# A minibinder on the helical face of a HicB antitoxin

The surface this binder covers is mostly helical, with exposed leucine, isoleucine and tryptophan side chains among charged ones. On one side lies a short stretch of loop and strand bearing a tyrosine and glutamates, and on the other is the C-terminal tail. It belongs to the target, a HicB family antitoxin of a type II toxin-antitoxin system from a Poribacteria bacterium.

Target sequence: MPEHKVENTQFQHATILDPVYEEPYIVHLKKEAAGWHGWIPQIPEVECTAKTKKELLNTLATRLREVLQAHEDAWDKQLESDIEAGKLEHLREDTRRAKGEYNRRI

The starting binder is a helical protein of 94 residues: MSEYLAELRFIVEMLLSGKSSAAEIFAAGKEFARKHGVNLDEIELLLLKINRILKSDFTREQKRSRIKFAVRKFARNKGVSSAEIDEIVDELYQ

Folding the sequences together gives this model.
Amino acid sequence: MPEHKVENTQFQHATILDPVYEEPYIVHLKKEAAGWHGWIPQIPEVECTAKTKKELLNTLATRLREVLQAHEDAWDKQLESDIEAGKLEHLREDTRRAKGEYNRRI
Amino acid sequence: MSEYLAELRFIVEMLLSGKSSAAEIFAAGKEFARKHGVNLDEIELLLLKINRILKSDFTREQKRSRIKFAVRKFARNKGVSSAEIDEIVDELYQ
């Protein structure tokens, strides 16, 4: 009789470095019957399975970069929209005084 | 240190120190843009992005990395290396 009812609780950690932000992200890995399952706890939507640990980590790194880029793009779009809408015009009112200070110090 | 880099460092320092008003920082950014031929929207976007990073729930290490990236992107193709930018941010945001 198979004894495979015992769940594989072997649980590993690895680190992926995002090359753009140069930030480490911890990866949780679990060996499964057909391969590997992994995810980034800090960004749980970054998750996948693969046949090998190497393939898993490469795929997670690609997905991580895609998610981080999407967040960056959304952030930039919102800030550009705020500028275009003139929401920051009141912050520009004291330009004359600050201009003089900048020129004297530089 | 080049004049461009020294003046960029000065503006970033104003923002990171927390001792200048938003209006003073933005006015300095406008003068920087005029002097160095940089689009005003680009410098304003940089300043707003750094301020938002500083106010975020990111760790200090994550904030440093994101500030570095923002400044590198802004200073791209201006004769300044990423290493020079990284060194400045590490000095100013320990």

All structures and binding effects described here are predicted by computation, and none has been measured at the bench. Each variant is built from the current lead, the best design so far, and compared with it. Substitutions always refer to the binder.

## Binder helix 3 and its neighbours

E31Q/K49S is expected to be a much weaker binder than the starting design. Binder E31 forms a salt bridge with target K99, and binder K49 pairs with the target's acidic E72 and D76. Neutral replacements cannot supply these charge pairs, which may explain why the variant has no reliably modelled position on the target.

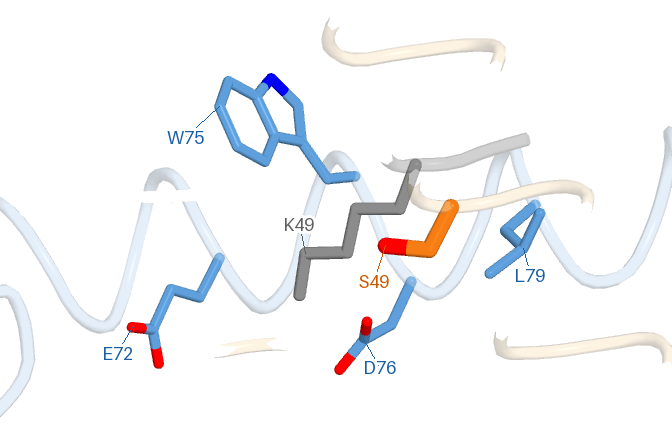
K49S beside target E72, W75, D76 and L79, with the old side chain gray, the new one orange and target residues blue. Each close-up shows one of several predicted models, with close polar atoms joined by dashes; only those that persist from model to model count as bonds in the text.

With A23I/L45P, the modelled interface deteriorates sharply. Binder A23 only grazes target L91 and D94, whereas binder L45 rests against target L79, E80 and I83. Proline lacks the backbone NH that a helix uses for hydrogen bonding, so distortion of helix 3 is plausible, but the variant's placement is too uncertain to describe its contacts.

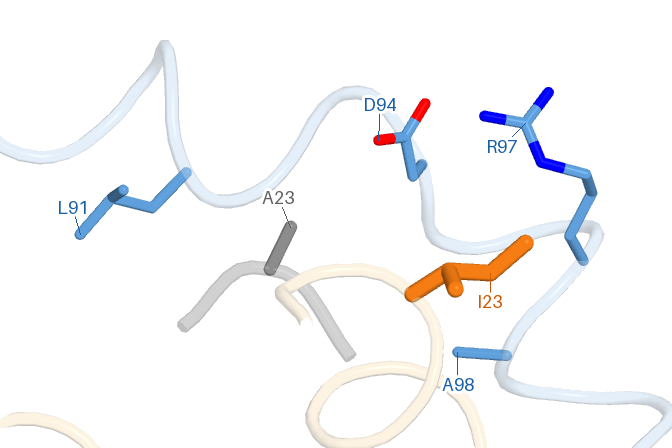
A23I, laid onto the earlier design's pose, near target L91, D94, R97 and A98.

L48F is expected to be a stronger binder and becomes the current lead. Leucine at this helix 3 position touches target I83 and L88. Phenylalanine keeps both and also reaches target L79, L91 and R92, suggesting that its broad ring covers this largely nonpolar patch more fully. Elsewhere, binder S65 gains a hydrogen bond to target E23, while binder K73 loses its salt bridge to target D76.

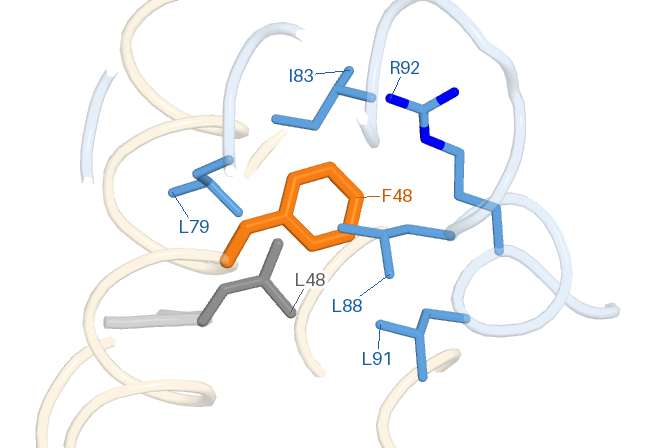
L48F among target L79, I83, L88, L91 and R92.

The modelled interface deteriorates greatly with I11M/E44W. In the lead, binder I11 in helix 1 leans on target Y102, and binder E44 pairs with target R92. Methionine is more flexible than isoleucine, and tryptophan replaces a complementary charge with bulk. Either could contribute to the absence of a dependable bound arrangement.

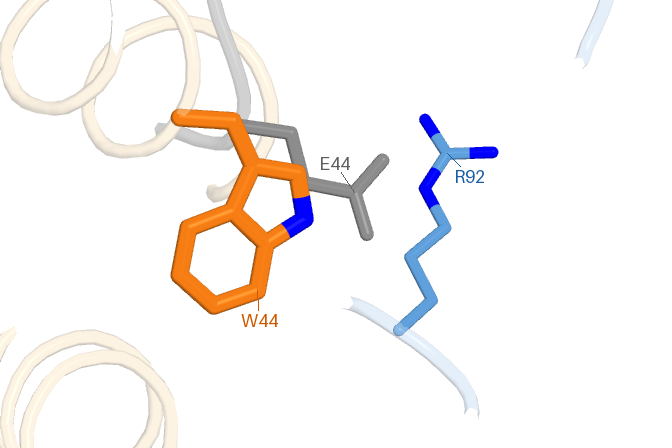
E44W next to target R92.

## Binder helix 4 and the surrounding contacts

Q62Y/R66S is expected to be a far weaker binder. Both positions lie in helix 4, where binder Q62 just brushes target E23, while binder R66 forms a salt bridge with that glutamate and lies against target Y21. Serine has neither the reach nor the charge of arginine, a likely cost, although the variant cannot be placed well enough to check.

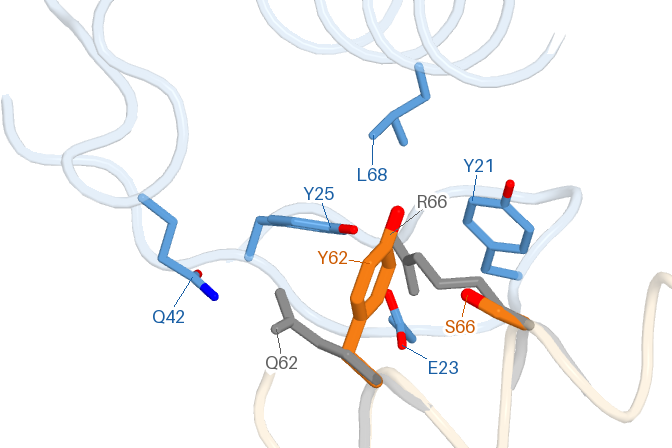
Q62Y/R66S, laid onto the earlier design's pose, with target Y21, E23 and Y25.

For E7D/E44D/F48A, the modelled interface deteriorates. Shortening binder E7 removes its hydrogen bond to target Y102 and its contact with target I106. Binder D44 still pairs with target R92 and now touches target I83, but binder A48 hardly reaches target L79 and L88. Lost packing probably matters more than the shorter acid at position 44.

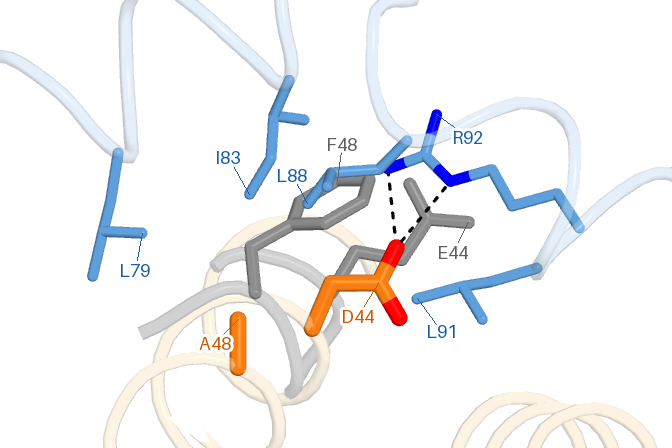
F48A and E44D with target L79, I83, L88, L91 and R92.

With K55E/E61G, the modelled interface improves, and both substitutions join L48F in the current lead. Binder position 55 has no lasting target contact before or after, and position 61 only skims target E23 in either form. Binder E7 and F10 actually lose packing against the target's tail, so the contacts do not explain the gain.

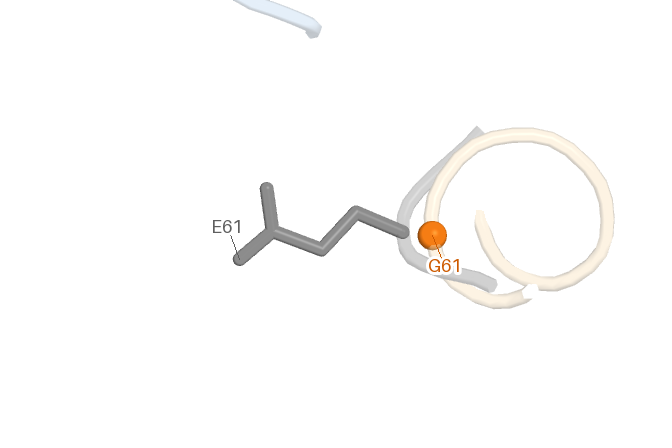
E61G, with no target residue close enough to be drawn.

F58I/D86T is expected to be a weaker binder. Isoleucine in the binder's loop still meets target W75, as phenylalanine does, and threonine in helix 5 removes a negative charge near target E22. Since that should ease repulsion, the loss of the aromatic ring beside the tryptophan is the likelier cost, though it is not tested alone.

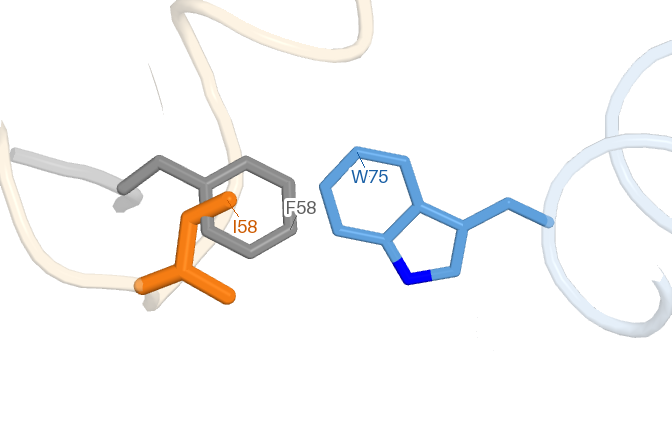
F58I beside target W75.

I53M/R66A makes the modelled interface deteriorate severely. Binder M53 preserves the contact with target W75, but binder A66 loses the salt bridge to target E23 and scarcely meets target Y21. The binder shifts, with its helix 1 gaining contact with target Y102 while its K49 separates from target E72. This suggests that binder R66 helps hold the wider interface in register.

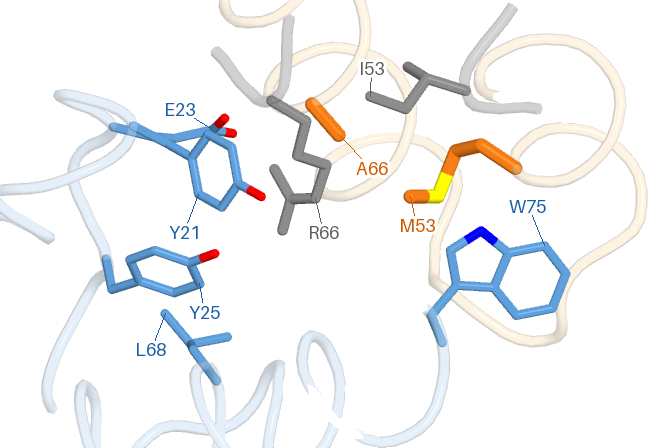
R66A and I53M with target Y21, E23, Y25, L68 and W75.

## The nonpolar patch and its charged border

E44Y/F48G/R52M is expected to be a much weaker binder. Binder Y44 still touches target R92, and binder M52 stays against target W75 and L79, but the salt bridges to target R92 and D82 are gone. Glycine at binder position 48 leaves the nonpolar patch almost untouched and may also loosen helix 3. Extra packing by binder L45 and K49 apparently cannot compensate.

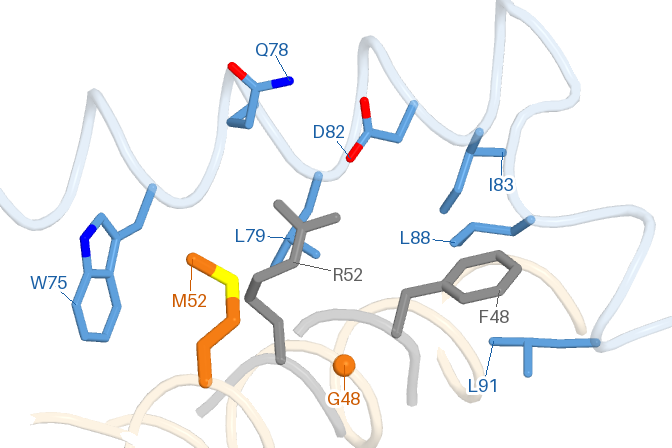
R52M and F48G near target W75, L79, D82, I83, L88 and L91.

Under F26V/K49D/R66H, the modelled interface deteriorates drastically, leaving no trustworthy binding geometry. Valine shrinks a helix 2 side chain that covers target L91 and R92. Aspartate puts a negative charge where binder K49 pairs with target E72 and D76, and the shorter, mostly neutral histidine is an unlikely salt-bridge partner for target E23. Their separate costs are unknown.

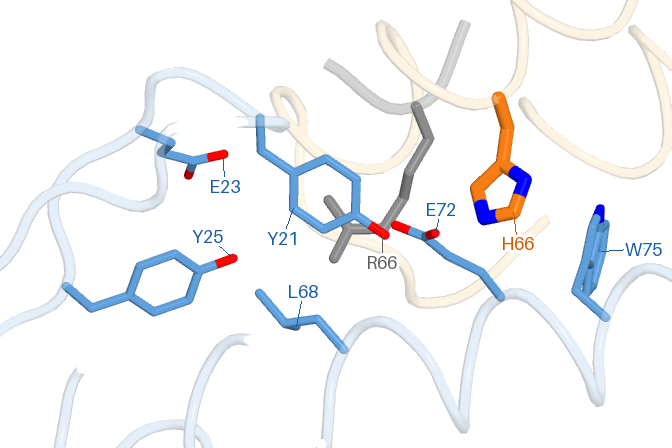
R66H with target Y21, E23, Y25 and L68 among the residues around it.

E42D/E44D/F48Y is expected to be a far weaker binder. Binder position 42 remains clear of the target, and binder D44 keeps the salt bridge to target R92. Binder Y48 hydrogen-bonds to target D82 and retains target L79 and L88, but no longer lies against target I83, L91 or R92. The hydroxyl may draw the ring toward a polar partner at the expense of nonpolar coverage.

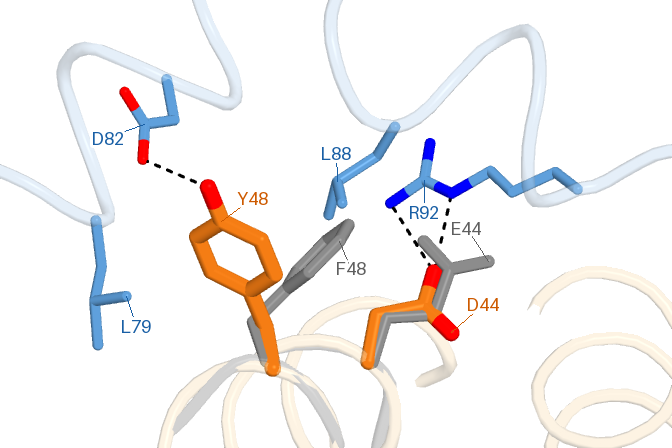
F48Y and E44D with target L79, D82, L88 and R92, the old binder laid onto the new pose.

## The target's loop and strand

F69Y leaves the modelled interface essentially unchanged, and the current lead stays. Either ring at this helix 4 position sits against target V20, Y21 and E72. The site seems to have room for a hydroxyl without offering it a useful partner.

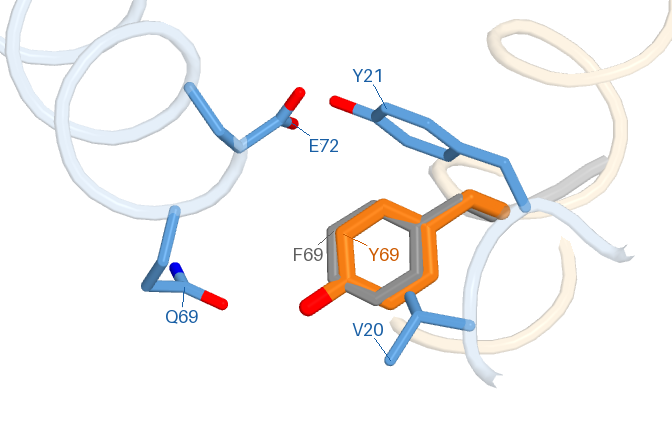
F69Y beside target V20, Y21, Q69 and E72.

S65N is expected to bind about as well as the current lead and is not carried forward. Binder S65 hydrogen-bonds to the backbone of target Y21, whereas asparagine bonds to target E23. Packing against both target residues persists, so this looks like an even exchange.

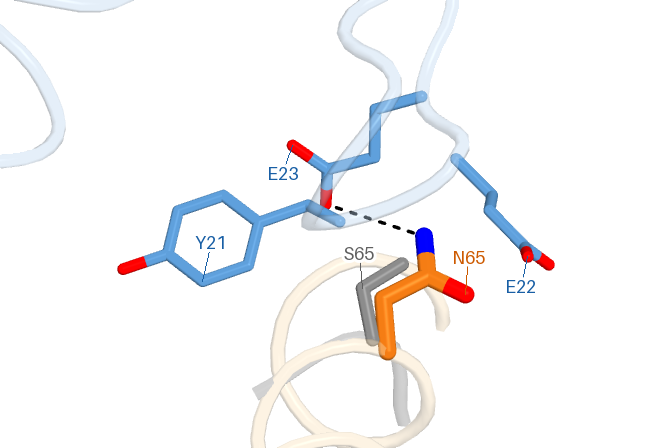
S65N beside target Y21, E22 and E23.

## Binder helix 3 and the flanking helices

With L45M/F48L/Q62E, the modelled interface deteriorates greatly. Binder M45 adds target I83 to the existing contact with target L79, and position 62 remains at the fringe of target E23. Returning binder position 48 to leucine gives up target L88, L91 and R92. That fits the earlier benefit of phenylalanine, although the other substitutions may add to the loss.

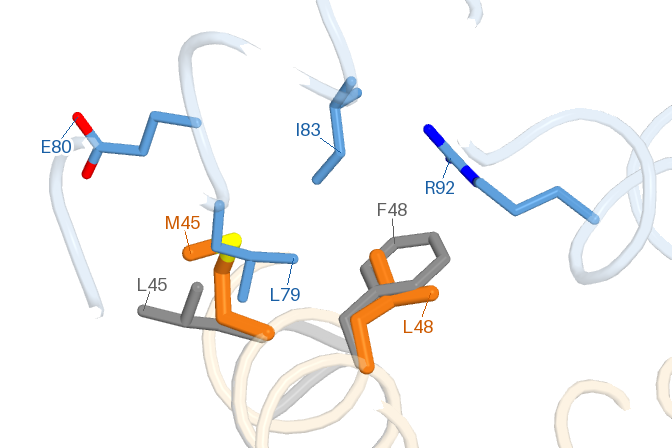
F48L and L45M with target L79, E80, I83 and R92, the old binder laid onto the new pose.

L45V/F48I/R72Q is expected to be a much weaker binder. Binder V45 keeps target L79, but binder I48 reaches only target L79 and L88. In helix 4, replacing binder R72 removes a salt bridge to target E22 and a hydrogen bond to the backbone of target V20. The binder also shifts, and the β-branched valine and isoleucine may suit its helix poorly.

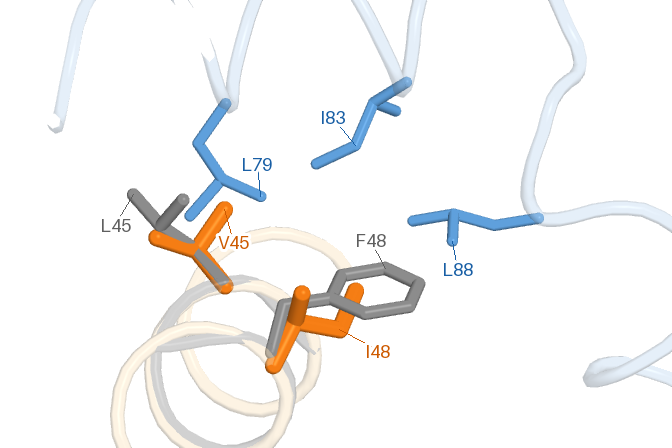
F48I and L45V with target L79, I83 and L88, the old binder laid onto the new pose.

For A22G/L45F/D86N, the modelled interface improves, making this variant the current lead. The binder settles into a shifted position, where its F45 spans target D76, L79, E80 and I83, while leucine reaches only target L79. Binder G22 trades alanine's contact with target L91 for a backbone-to-backbone hydrogen bond with target D94, perhaps because glycine allows a closer approach. Binder N86 removes the like charge near target E22. Each change is chemically reasonable, but none can be credited alone.

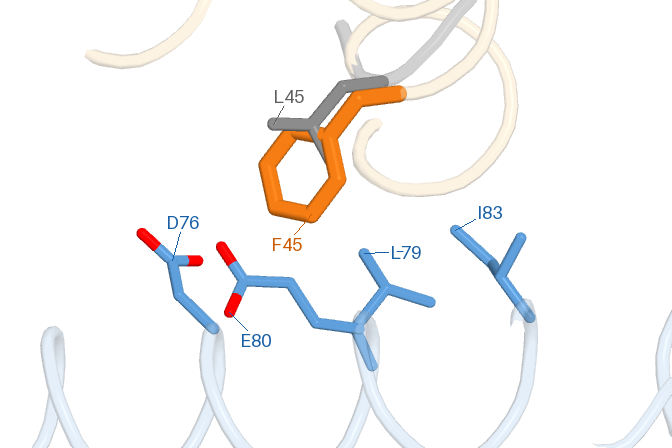
L45F against target D76, L79, E80 and I83.

F10H makes no appreciable difference to the modelled interface and is not kept. In the current lead, this helix 1 position has no persistent contact with the target, and histidine creates none, which probably explains the indifference.

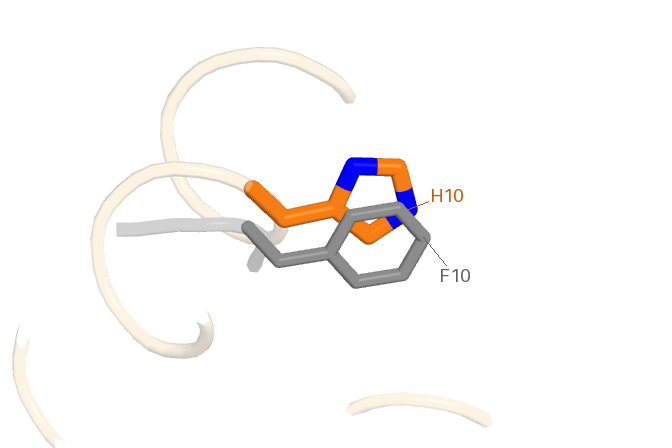
F10H, with no target residue near enough to be shown.

L16I/N51Y/Y93F is expected to be a comparable binder, so the current lead is retained. Binder Y51 rests on target L91, which asparagine only grazes. Binder F93 gains contact with target I106, and binder I16 just reaches the same residue. Meanwhile, target L79 gains binder R52 but loses binder F48, and binder S56 leaves target W75, so gains and losses may cancel.

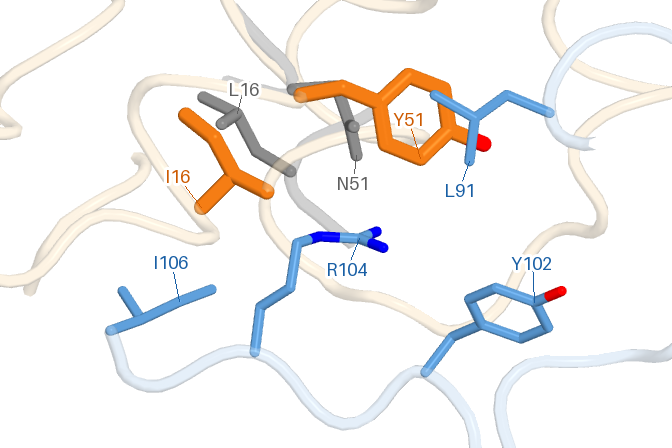
N51Y and L16I with target L91, Y102, R104 and I106.

## The whole interface

The best design overall is A22G/L45F/L48F/K55E/E61G/D86N, which is expected to be a much stronger binder than the starting design.

Final sequence: MSEYLAELRFIVEMLLSGKSSGAEIFAAGKEFARKHGVNLDEIEFLLFKINRILESDFTRGQKRSRIKFAVRKFARNKGVSSAEINEIVDELYQ

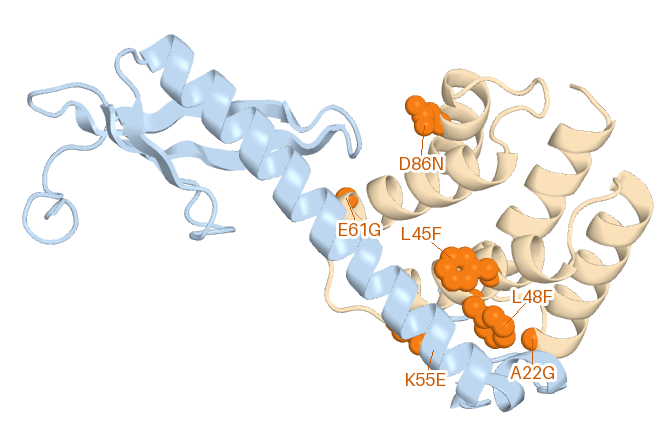
The final complex, with the target pale blue, the binder pale orange and the side chains that differ from the start as orange spheres.

The predictions favor broad, nonpolar rings on binder helix 3, facing target L79, I83, L88 and L91. Phenylalanine at binder position 48 has the clearest support, because it helps as a single substitution. Phenylalanine at 45, glycine at 22 and neutral asparagine at 86 are favored as a group. Nearby, binder F26 covers target L91 and R92, and binder I53 and F58 lie against target W75.

Around this core, the predictions favor complementary charges: an acid at binder position 44 for target R92, lysine at 49 for target E72 and D76, arginine at 52 for target D82, and arginine at 66 for target E23, with packing against target Y21. Their importance is inferred from variants with several substitutions. There is more freedom at binder position 65, which accepts serine or asparagine, and at 69, which accepts phenylalanine or tyrosine.

On the same modelled evidence, the changes to avoid are a smaller or hydroxyl-bearing side chain at binder position 48, proline within helix 3, loss of the ring at 58, and loss of the positive charges at 49 and 66.